# Side-chain replacements in a minibinder against a Streptomyces DUF6299 domain-containing protein

Target sequence: MTSALAAAALLTLAAAPAAQAGTVPAAGGSVTVDPAGRIAPDGTVTLTGTYRCDAASGPVYVTSSVSRDAGSVRHGIGGTPAVCDGLDHPWANSGRPSGGSAPAGPASGPARVEATLMELRPLGGLPLPAFHARQTRTVTLVRG

Starting binder, 74 residues: DDDDVEVEIDYPSSEEEVLSIFRSLVKKYDRISLKLIEGDDIFSYDVRKNDDGSLYIEVTFNDDDGGFSVYFKN

Co-folded model of the target and the binder:
């Protein structure tokens, strides 16, 4: 009985392997972007896709952005909390690109879209990002 | 003003480097605007101290022209 309690020290070694992987890997997951999105007459962009989030220590979000091409201003298109249950889920983000000092968002037709499955880990009081997955894709924005 | 600070960290060497800088800033300033930059990724933190000593943190990601923001109370 007492010798079995000494073997409990091996449980601390098992917890360490996740911390010793070369980078601090995000928990497993995936995110995809559908090949078509919508752009409404008022400029509201709707992007959709699928994600899977296996596990997380902090809140996880499906983030998305749209730009005319690489190197252009990126317009954030919402961010949706993810369910981290290891199952496939649909995601949908809608937003109107912010004007700021940049022109209004993209028009219909091809656009560069980036989606991420991003965890904000509450480390040392500052939520630090960890990406579970990311996809960049050319999406066709269809009026409607 | 002297109670606020803006700090930019480009390609931090580790999470601990960022946390060490953050802890130093929290000791000195009442409001912190912190950017973490890794290539094309930009994380912006707007940090304020609450009356009880806790922190209110707004986090945004890729804010070239807006994005989403989330709030944490530490």
């Amino acid at each position: 009985m007492t010798s079995a309690l000494a073997a409990a020290a091996l449980l601390t070694l098992a917890a360490a392997p996740a911390a010793q992987a070369g980078t601090v890997p995000a928990a497993g997951g995936s995110v995809t972007v559908d090949p078509a999105g919508r752009i409404a007459p008022d400029g509201t962009v709707t992007l959709t896709g699928t994600y899977r989030c296996d596990a997380a220590s902090g809140p996880v979000y499906v983030t998305s952005s749209v730009s005319r091409d690489a190197g252009s201003v990126r317009h954030g298109i919402g961010g949706t909390p993810a369910v981290c249950d290891g199952l496939d889920h649909p995601w949908a983000n809608s937003g109107r690109p912010s004007g700021g000092s940049a022109p209004a968002g993209p028009a219909s037709g091809p656009a560069r879209v980036e989606a991420t499955l991003m965890e904000l880990r509450p480390l040392g009081g500052l939520p630090l990002p960890a990406f579970h997955a990311r996809q960049t894709r050319t999406v066709t924005l269809v009026r409607g | 003003d002297d109670d606020d600070v803006e700090v930019e960290i480009d390609y931090p060497s580790s999470e601990e480097e960022v946390l060490s800088i953050f802890r130093s800033l929290v000791k000195k300033y009442d409001r912190i605007s912190l950017k973490l930059i890794e290539g094309d990724d930009i994380f912006s933190y707007d940090v304020r101290k609450n009356d009880d000593g806790s922190l209110y943190i707004e986090v945004t990601f890729n804010d070239d022209d807006g994005g989403f923001s989330v709030y944490f109370k530490n």

The site lay across the target's strands and neighbouring loops. Its Leu120, Leu123, Leu126, Pro127 and Leu128 formed a nonpolar patch facing the binder's helix and sheet. Target Tyr61, Thr63, Met118 and Phe131 continued that surface, while a binder loop reached the more polar region around target Arg74.

All structures and changes in binding described here were predicted by a computational model, and none was observed experimentally. Each candidate was made from, and compared with, the parent, meaning the best design up to that point. Replacements always refer to the binder.

## The aromatic residues of strands 4 and 5

Asp65Pro + Phe68Tyr was predicted to diminish binding sharply. In the binder's loop, Asp65 had hydrogen-bonded to target Arg74, His75 and Ser98, whereas proline, which has neither a carboxylate nor a backbone NH, made no lasting contact. On strand 5, Tyr68 kept target Thr63 and Met118 but left Tyr61, and the binder shifted. Either replacement could have been responsible.

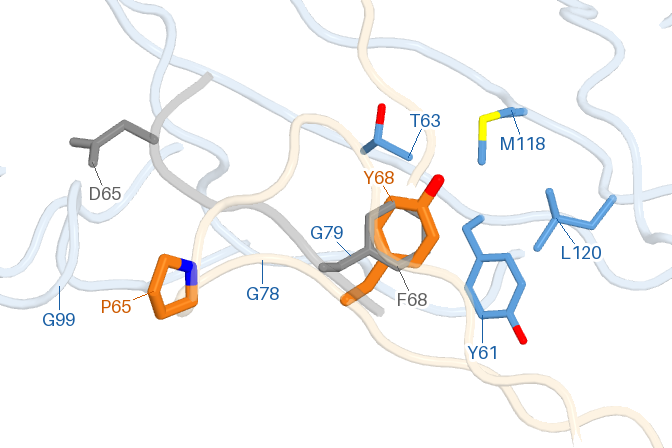
Phe68Tyr and Asp65Pro near target Tyr61, Thr63 and Met118, with old side chains in gray, new ones in orange and target residues in blue. These views use one predicted model apiece and draw its polar contacts as dashes; the description keeps to bonds found in a majority of the models.

Phe22Pro + Phe61Tyr + Gly66Ala + Phe68Leu underperformed in silico. Proline, which tends to disrupt helices, gave up the contact of Phe22 with target Leu126. Binder Tyr61 added a hydrogen bond to target Arg134, and Ala66 and Leu68 formed backbone bonds with target Gly78. In the shifted pose, however, the helix lost contacts with target Leu128 and Gly124, and the new bonds apparently did not compensate.

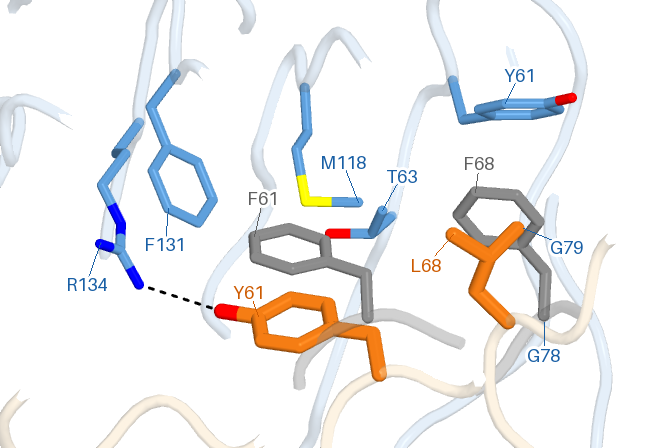
Phe61Tyr and Phe68Leu among target Tyr61, Met118, Phe131 and Arg134, with the old binder laid onto the new pose.

## The helix and the adjacent sheet

With Val18Ala + Leu19Ala + Phe43Met + Ile57Glu, the modelled interaction became much weaker, and the binder could not be placed reliably. In the parent, Leu19 had rested on target Leu123 and Leu128, Phe43 on Met118, Pro129 and Phe131, and Ile57 on Leu126 and Pro127. Trimming the helix while putting a charge against this nonpolar patch plausibly undermined the packing.

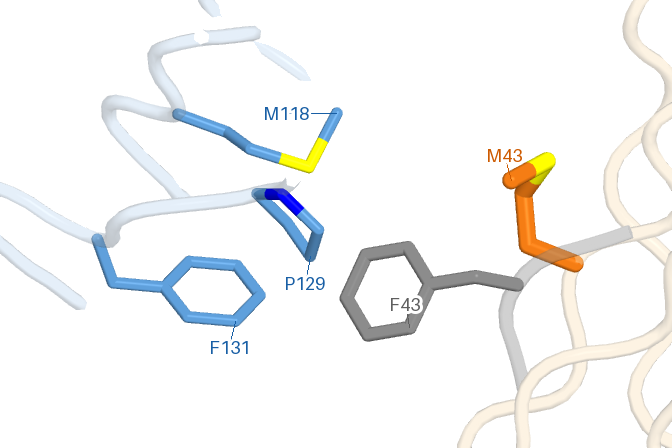
Phe43Met beside target Met118, Pro129 and Phe131, with the variant laid onto the parent's pose.

Glu6Asp + Glu38Leu was predicted to boost binding and became the parent. Position 6, on strand 1, had no regular contact with the target before or after. On strand 2, Leu38 only grazed target Pro129, which the glutamate had not engaged. Removing a charge beside nonpolar surface may have helped, but so light a contact hardly explained the gain.

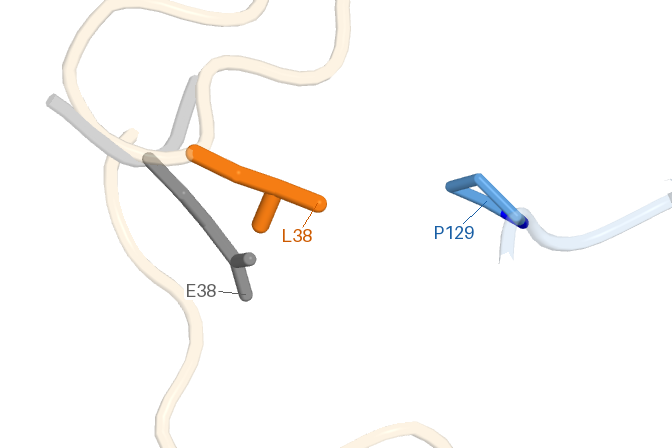
Glu38Leu next to target Pro129.

Glu15Asp + Leu19Arg + Phe43Ser + Phe72Leu was expected to be a far weaker binder, and no dependable pose emerged. The parent's Glu15 had formed a salt bridge with target Arg121, which the shorter aspartate might not reach. Arginine brought a charge to a position facing target leucines, serine removed the ring against target Phe131, and leucine replaced the ring lying on target Pro59, Leu120 and Pro127.

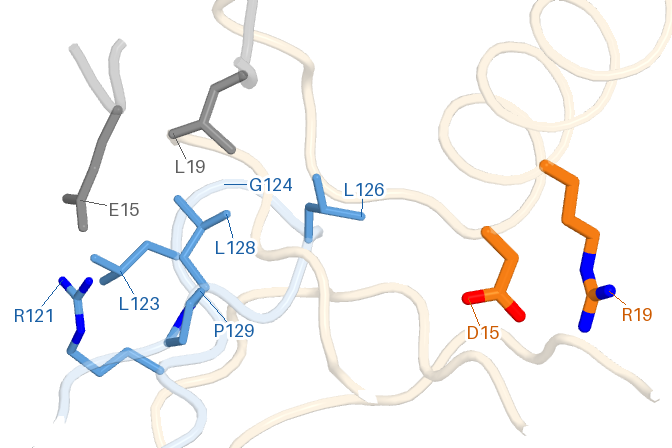
Leu19Arg and Glu15Asp near target Arg121, Leu123 and Leu128, with the variant laid onto the parent's pose.

## The strands facing target Leu120 and Pro127

The pair Gly66Lys + Phe72Ile weakened the modelled interaction. Phe72, on strand 5, had spanned target Pro59, Leu120 and Pro127, but isoleucine reached only Pro127, suggesting that a broad ring suited this surface better. Lys66 found no steady partner where glycine had brushed target Gly76, and binder Asp65 lost its packing against target Ser98.

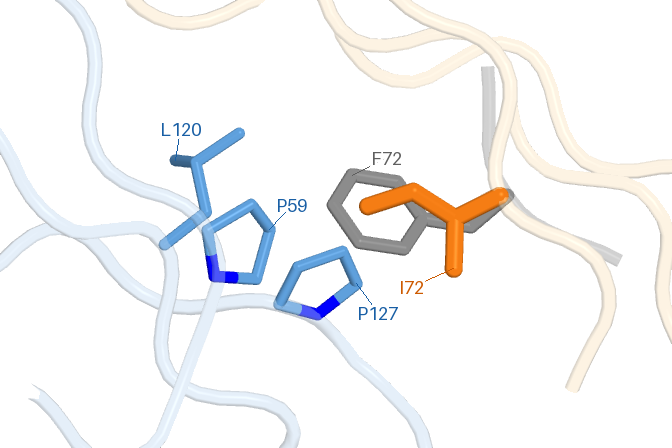
Phe72Ile beside target Pro59, Leu120 and Pro127.

Gly66Lys + Val70Tyr also underperformed in silico. Val70, on strand 5, had sat against target Tyr61 and Leu120, while the larger tyrosine lay on target Pro59, Pro122 and Pro127. The binder moved, its Phe72 left target Pro59, and the salt bridge to target Arg121 disappeared. Crowding was a reasonable explanation, although the lysine, shared with the previous candidate, might have contributed to both losses.

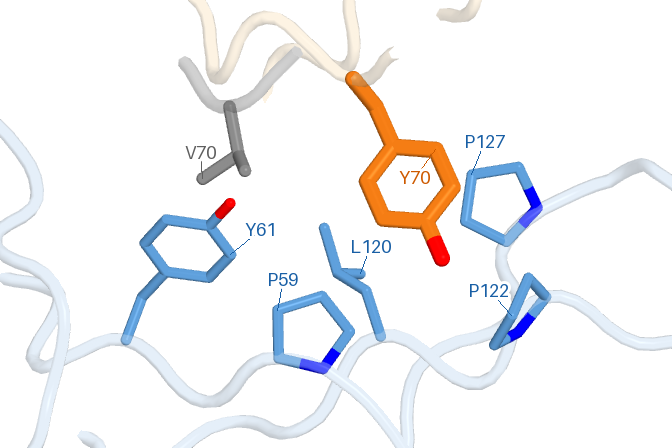
Val70Tyr among target Pro59, Tyr61, Leu120, Pro122 and Pro127, with the old binder laid onto the new pose.

A large drop in binding was predicted for Tyr45Val + Val59Gly, whose position on the target remained uncertain. Tyr45, on strand 3, had covered target Leu126 and Pro127 and hydrogen-bonded to the Pro127 backbone, which a valine side chain cannot do. Val59, on strand 4, had touched target Leu120 and Pro127. Shrinking both probably hollowed out the surface around that proline, and glycine may also have loosened the strand.

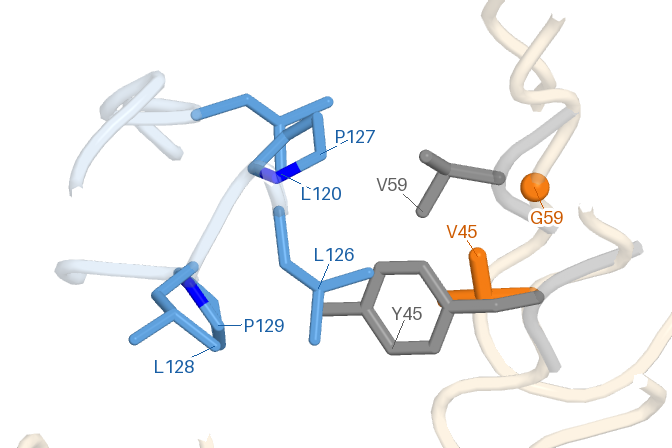
Tyr45Val and Val59Gly around target Leu120, Leu126 and Pro127, with the variant laid onto the parent's pose.

## The binder loop and the surrounding sheet

Phe22Leu + Phe61Leu + Asp64Trp + Gly66Ile fared far worse than the parent in silico. Leu22 scarcely reached target Leu126, and Leu61 lost target Phe131. In a displaced pose, Trp64 lay on target Thr63, Gly78 and Gly79, away from the Arg74 that aspartate had touched, while Ile66 met target Leu120. Binder Leu19 left target Leu123 and Leu128, so the new packing seemed to come at the expense of established contacts.

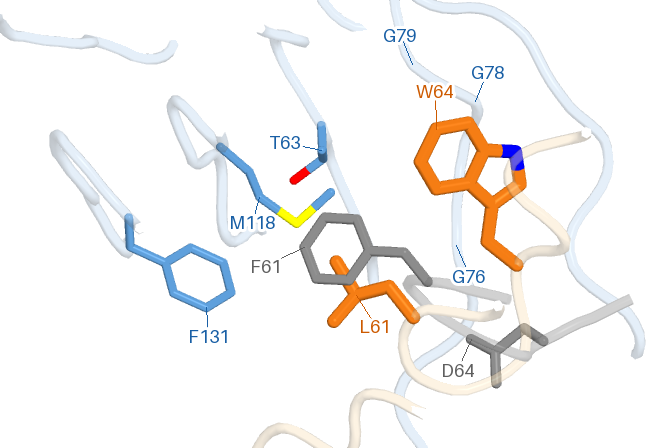
Asp64Trp and Phe61Leu near target Thr63, Gly78, Met118 and Phe131, with the old binder laid onto the new pose.

For Glu15Ala + Phe43Trp + Asn62His + Phe68Tyr, the modelled interaction was much weaker and gave no trustworthy arrangement. Alanine could not preserve the salt bridge to target Arg121, and the enlarged rings at 43 and 68 may have fitted poorly around target Met118. Asn62 had only skimmed target Arg74 and Gly76. The individual effects could not be separated.

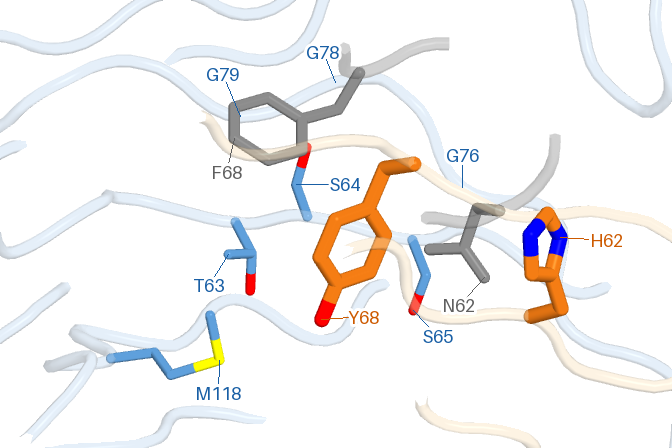
Phe68Tyr and Asn62His near target Thr63, Gly76, Gly79 and Met118.

Leu36Met + Ile57Leu was predicted to diminish binding greatly. Met36, on strand 2, settled against target Pro129, which leucine had only approached. On strand 4, however, the packing of Ile57 on target Pro127 became a glancing contact, and binder Val59 lost target Leu120. The β-branched isoleucine may have supported the strand better, though these modest changes did not fully account for the size of the loss.

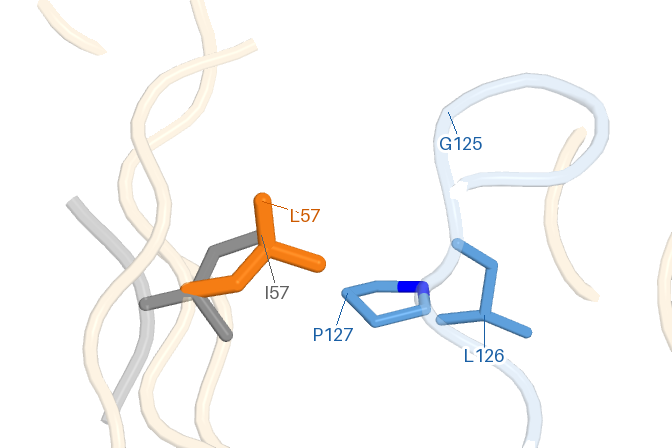
Ile57Leu beside target Gly125, Leu126 and Pro127.

Asp40Gln + Asp41Ile + Asp65Ala + Gly66Ser was expected to be a much weaker binder. Gln40 lost a backbone hydrogen bond to target Arg74, Ile41 lost the salt bridge to target Arg134, and Ala65 no longer touched target Ser98. Ser66 bonded to the backbone of target Gly76, but the pose moved and binder Val59 left target Leu120 and Pro127. Removing acids from a binder that faced several arginines was a likely contributor.

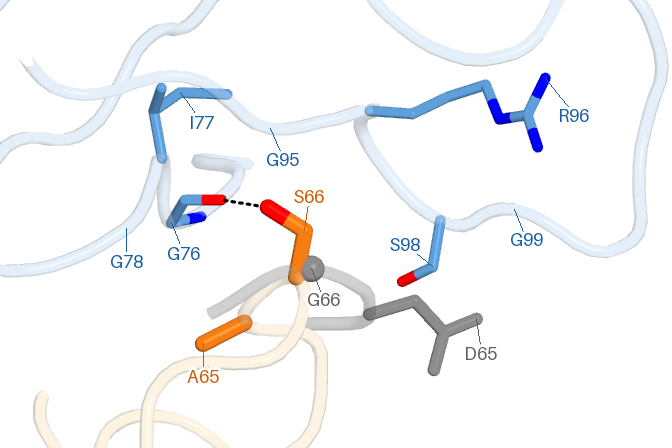
Gly66Ser and Asp65Ala near target Gly76, Arg96 and Ser98.

Phe61Leu + Phe68Ile underperformed by a wide margin in silico. Both phenylalanines had touched target Met118, and neither replacement did. Leu61 also lost target Phe131, keeping only Thr63, while Ile68 lost target Gly78 and Gly79. The smaller aliphatic side chains apparently could not cover this stretch of the target's sheet together.

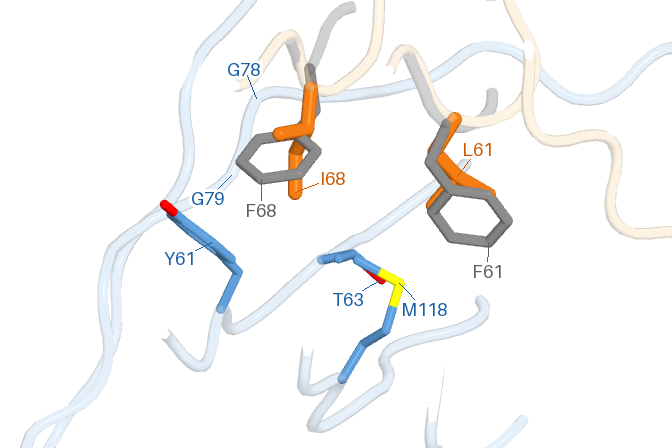
Phe61Leu and Phe68Ile over target Tyr61, Thr63 and Met118, with the old binder laid onto the new pose.

## The regions around target Leu123, Tyr61 and Arg74

Leu19Val + Val70Thr strengthened the modelled interaction and was carried forward. In the helix, Val19 kept target Leu123 but released Leu128, and binder Glu15 gained contact with target Leu123. Thr70, similar in shape to valine, gave up target Leu120 but stayed against target Tyr61 and hydrogen-bonded to it. That bond offered a plausible reason for the gain, although neither replacement was tried alone.

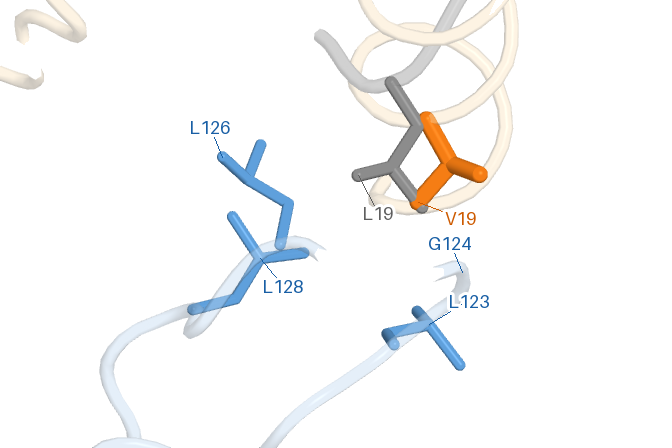
Leu19Val near target Leu123, Leu126 and Leu128.

Phe61Tyr + Phe68Leu left predicted binding essentially unchanged, and the parent was retained. Binder Tyr61 preserved the ring's packing and added a hydrogen bond to target Arg134, whereas Leu68 lost target Thr63 and Met118. Binder Gly66 gained a backbone bond to target Gly78, but several bonds to target Arg74 disappeared. The pair's neutrality here suggested that its earlier setback owed more to the accompanying Phe22Pro or Gly66Ala.

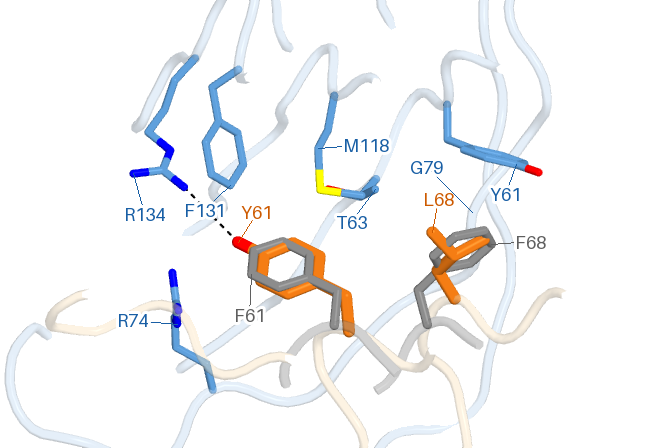
Phe68Leu and Phe61Tyr among target Tyr61, Thr63, Met118, Phe131 and Arg134.

Asp10Tyr + Tyr11Glu + Asp63Phe + Asp64Glu outperformed the parent in silico and replaced it. Positions 10 and 11 stayed clear of the target. In the loop, Phe63 packed on target Ser65, Arg74 and Gly76, where aspartate had made no steady contact. Glu64 kept the hydrogen bond to the backbone of target Arg74 and added a salt bridge, a main-chain bond and packing on target Val73. The ring and the longer acid probably outweighed the contact lost between binder Phe68 and target Met118.

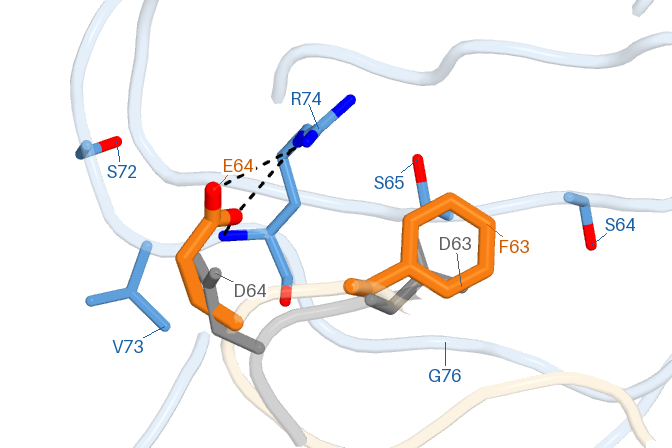
Asp64Glu and Asp63Phe beside target Ser65, Val73, Arg74 and Gly76, with the old binder laid onto the new pose.

## The interface as a whole

The best design combined Glu6Asp + Asp10Tyr + Tyr11Glu + Leu19Val + Glu38Leu + Asp63Phe + Asp64Glu + Val70Thr. It was expected to be a far stronger binder than the starting design, and its interface was modelled with confidence.

Final sequence: DDDDVDVEIYEPSSEEEVVSIFRSLVKKYDRISLKLILGDDIFSYDVRKNDDGSLYIEVTFNFEDGGFSTYFKN

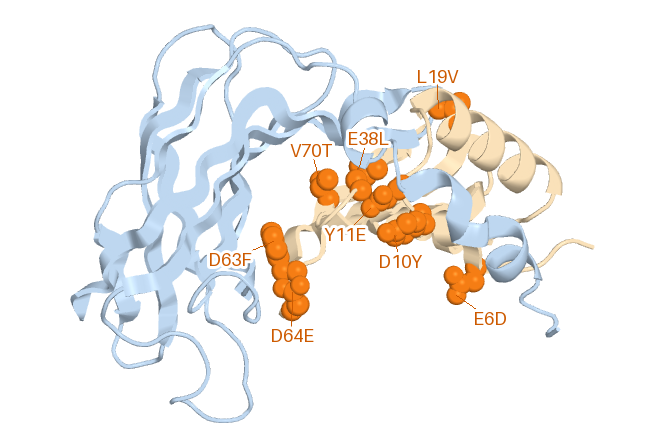
The final complex, with the target in pale blue, the binder in pale orange and side chains that differ from the start as orange spheres.

The predictions favored continuous nonpolar cover, although grouped replacements left each position's share uncertain. Binder Phe22, Tyr45, Ile57, Val59 and Phe72 enclosed target Leu126 and Pro127, and valine at 19 sufficed against target Leu123. Phe43 and an aromatic ring at 61 covered target Met118 and Phe131. Position 68 suited phenylalanine, with leucine tolerated alongside binder Tyr61.

Around that core, the model preferred matched polar partners: binder Glu15 for target Arg121, Asp41 for Arg134, Glu64 for Arg74, Asp65 for His75 and Ser98, and a compact Thr70 for Tyr61. Binder Phe63 extended the packing beside target Arg74.

The predictions disfavored candidates that put charges on the nonpolar patch, stripped the paired acids, shrank several core side chains together, introduced proline at 22 or 65, or added bulk at 43, 68 or 70. Every candidate that replaced binder Gly66 also underperformed in silico, making glycine the safer choice there.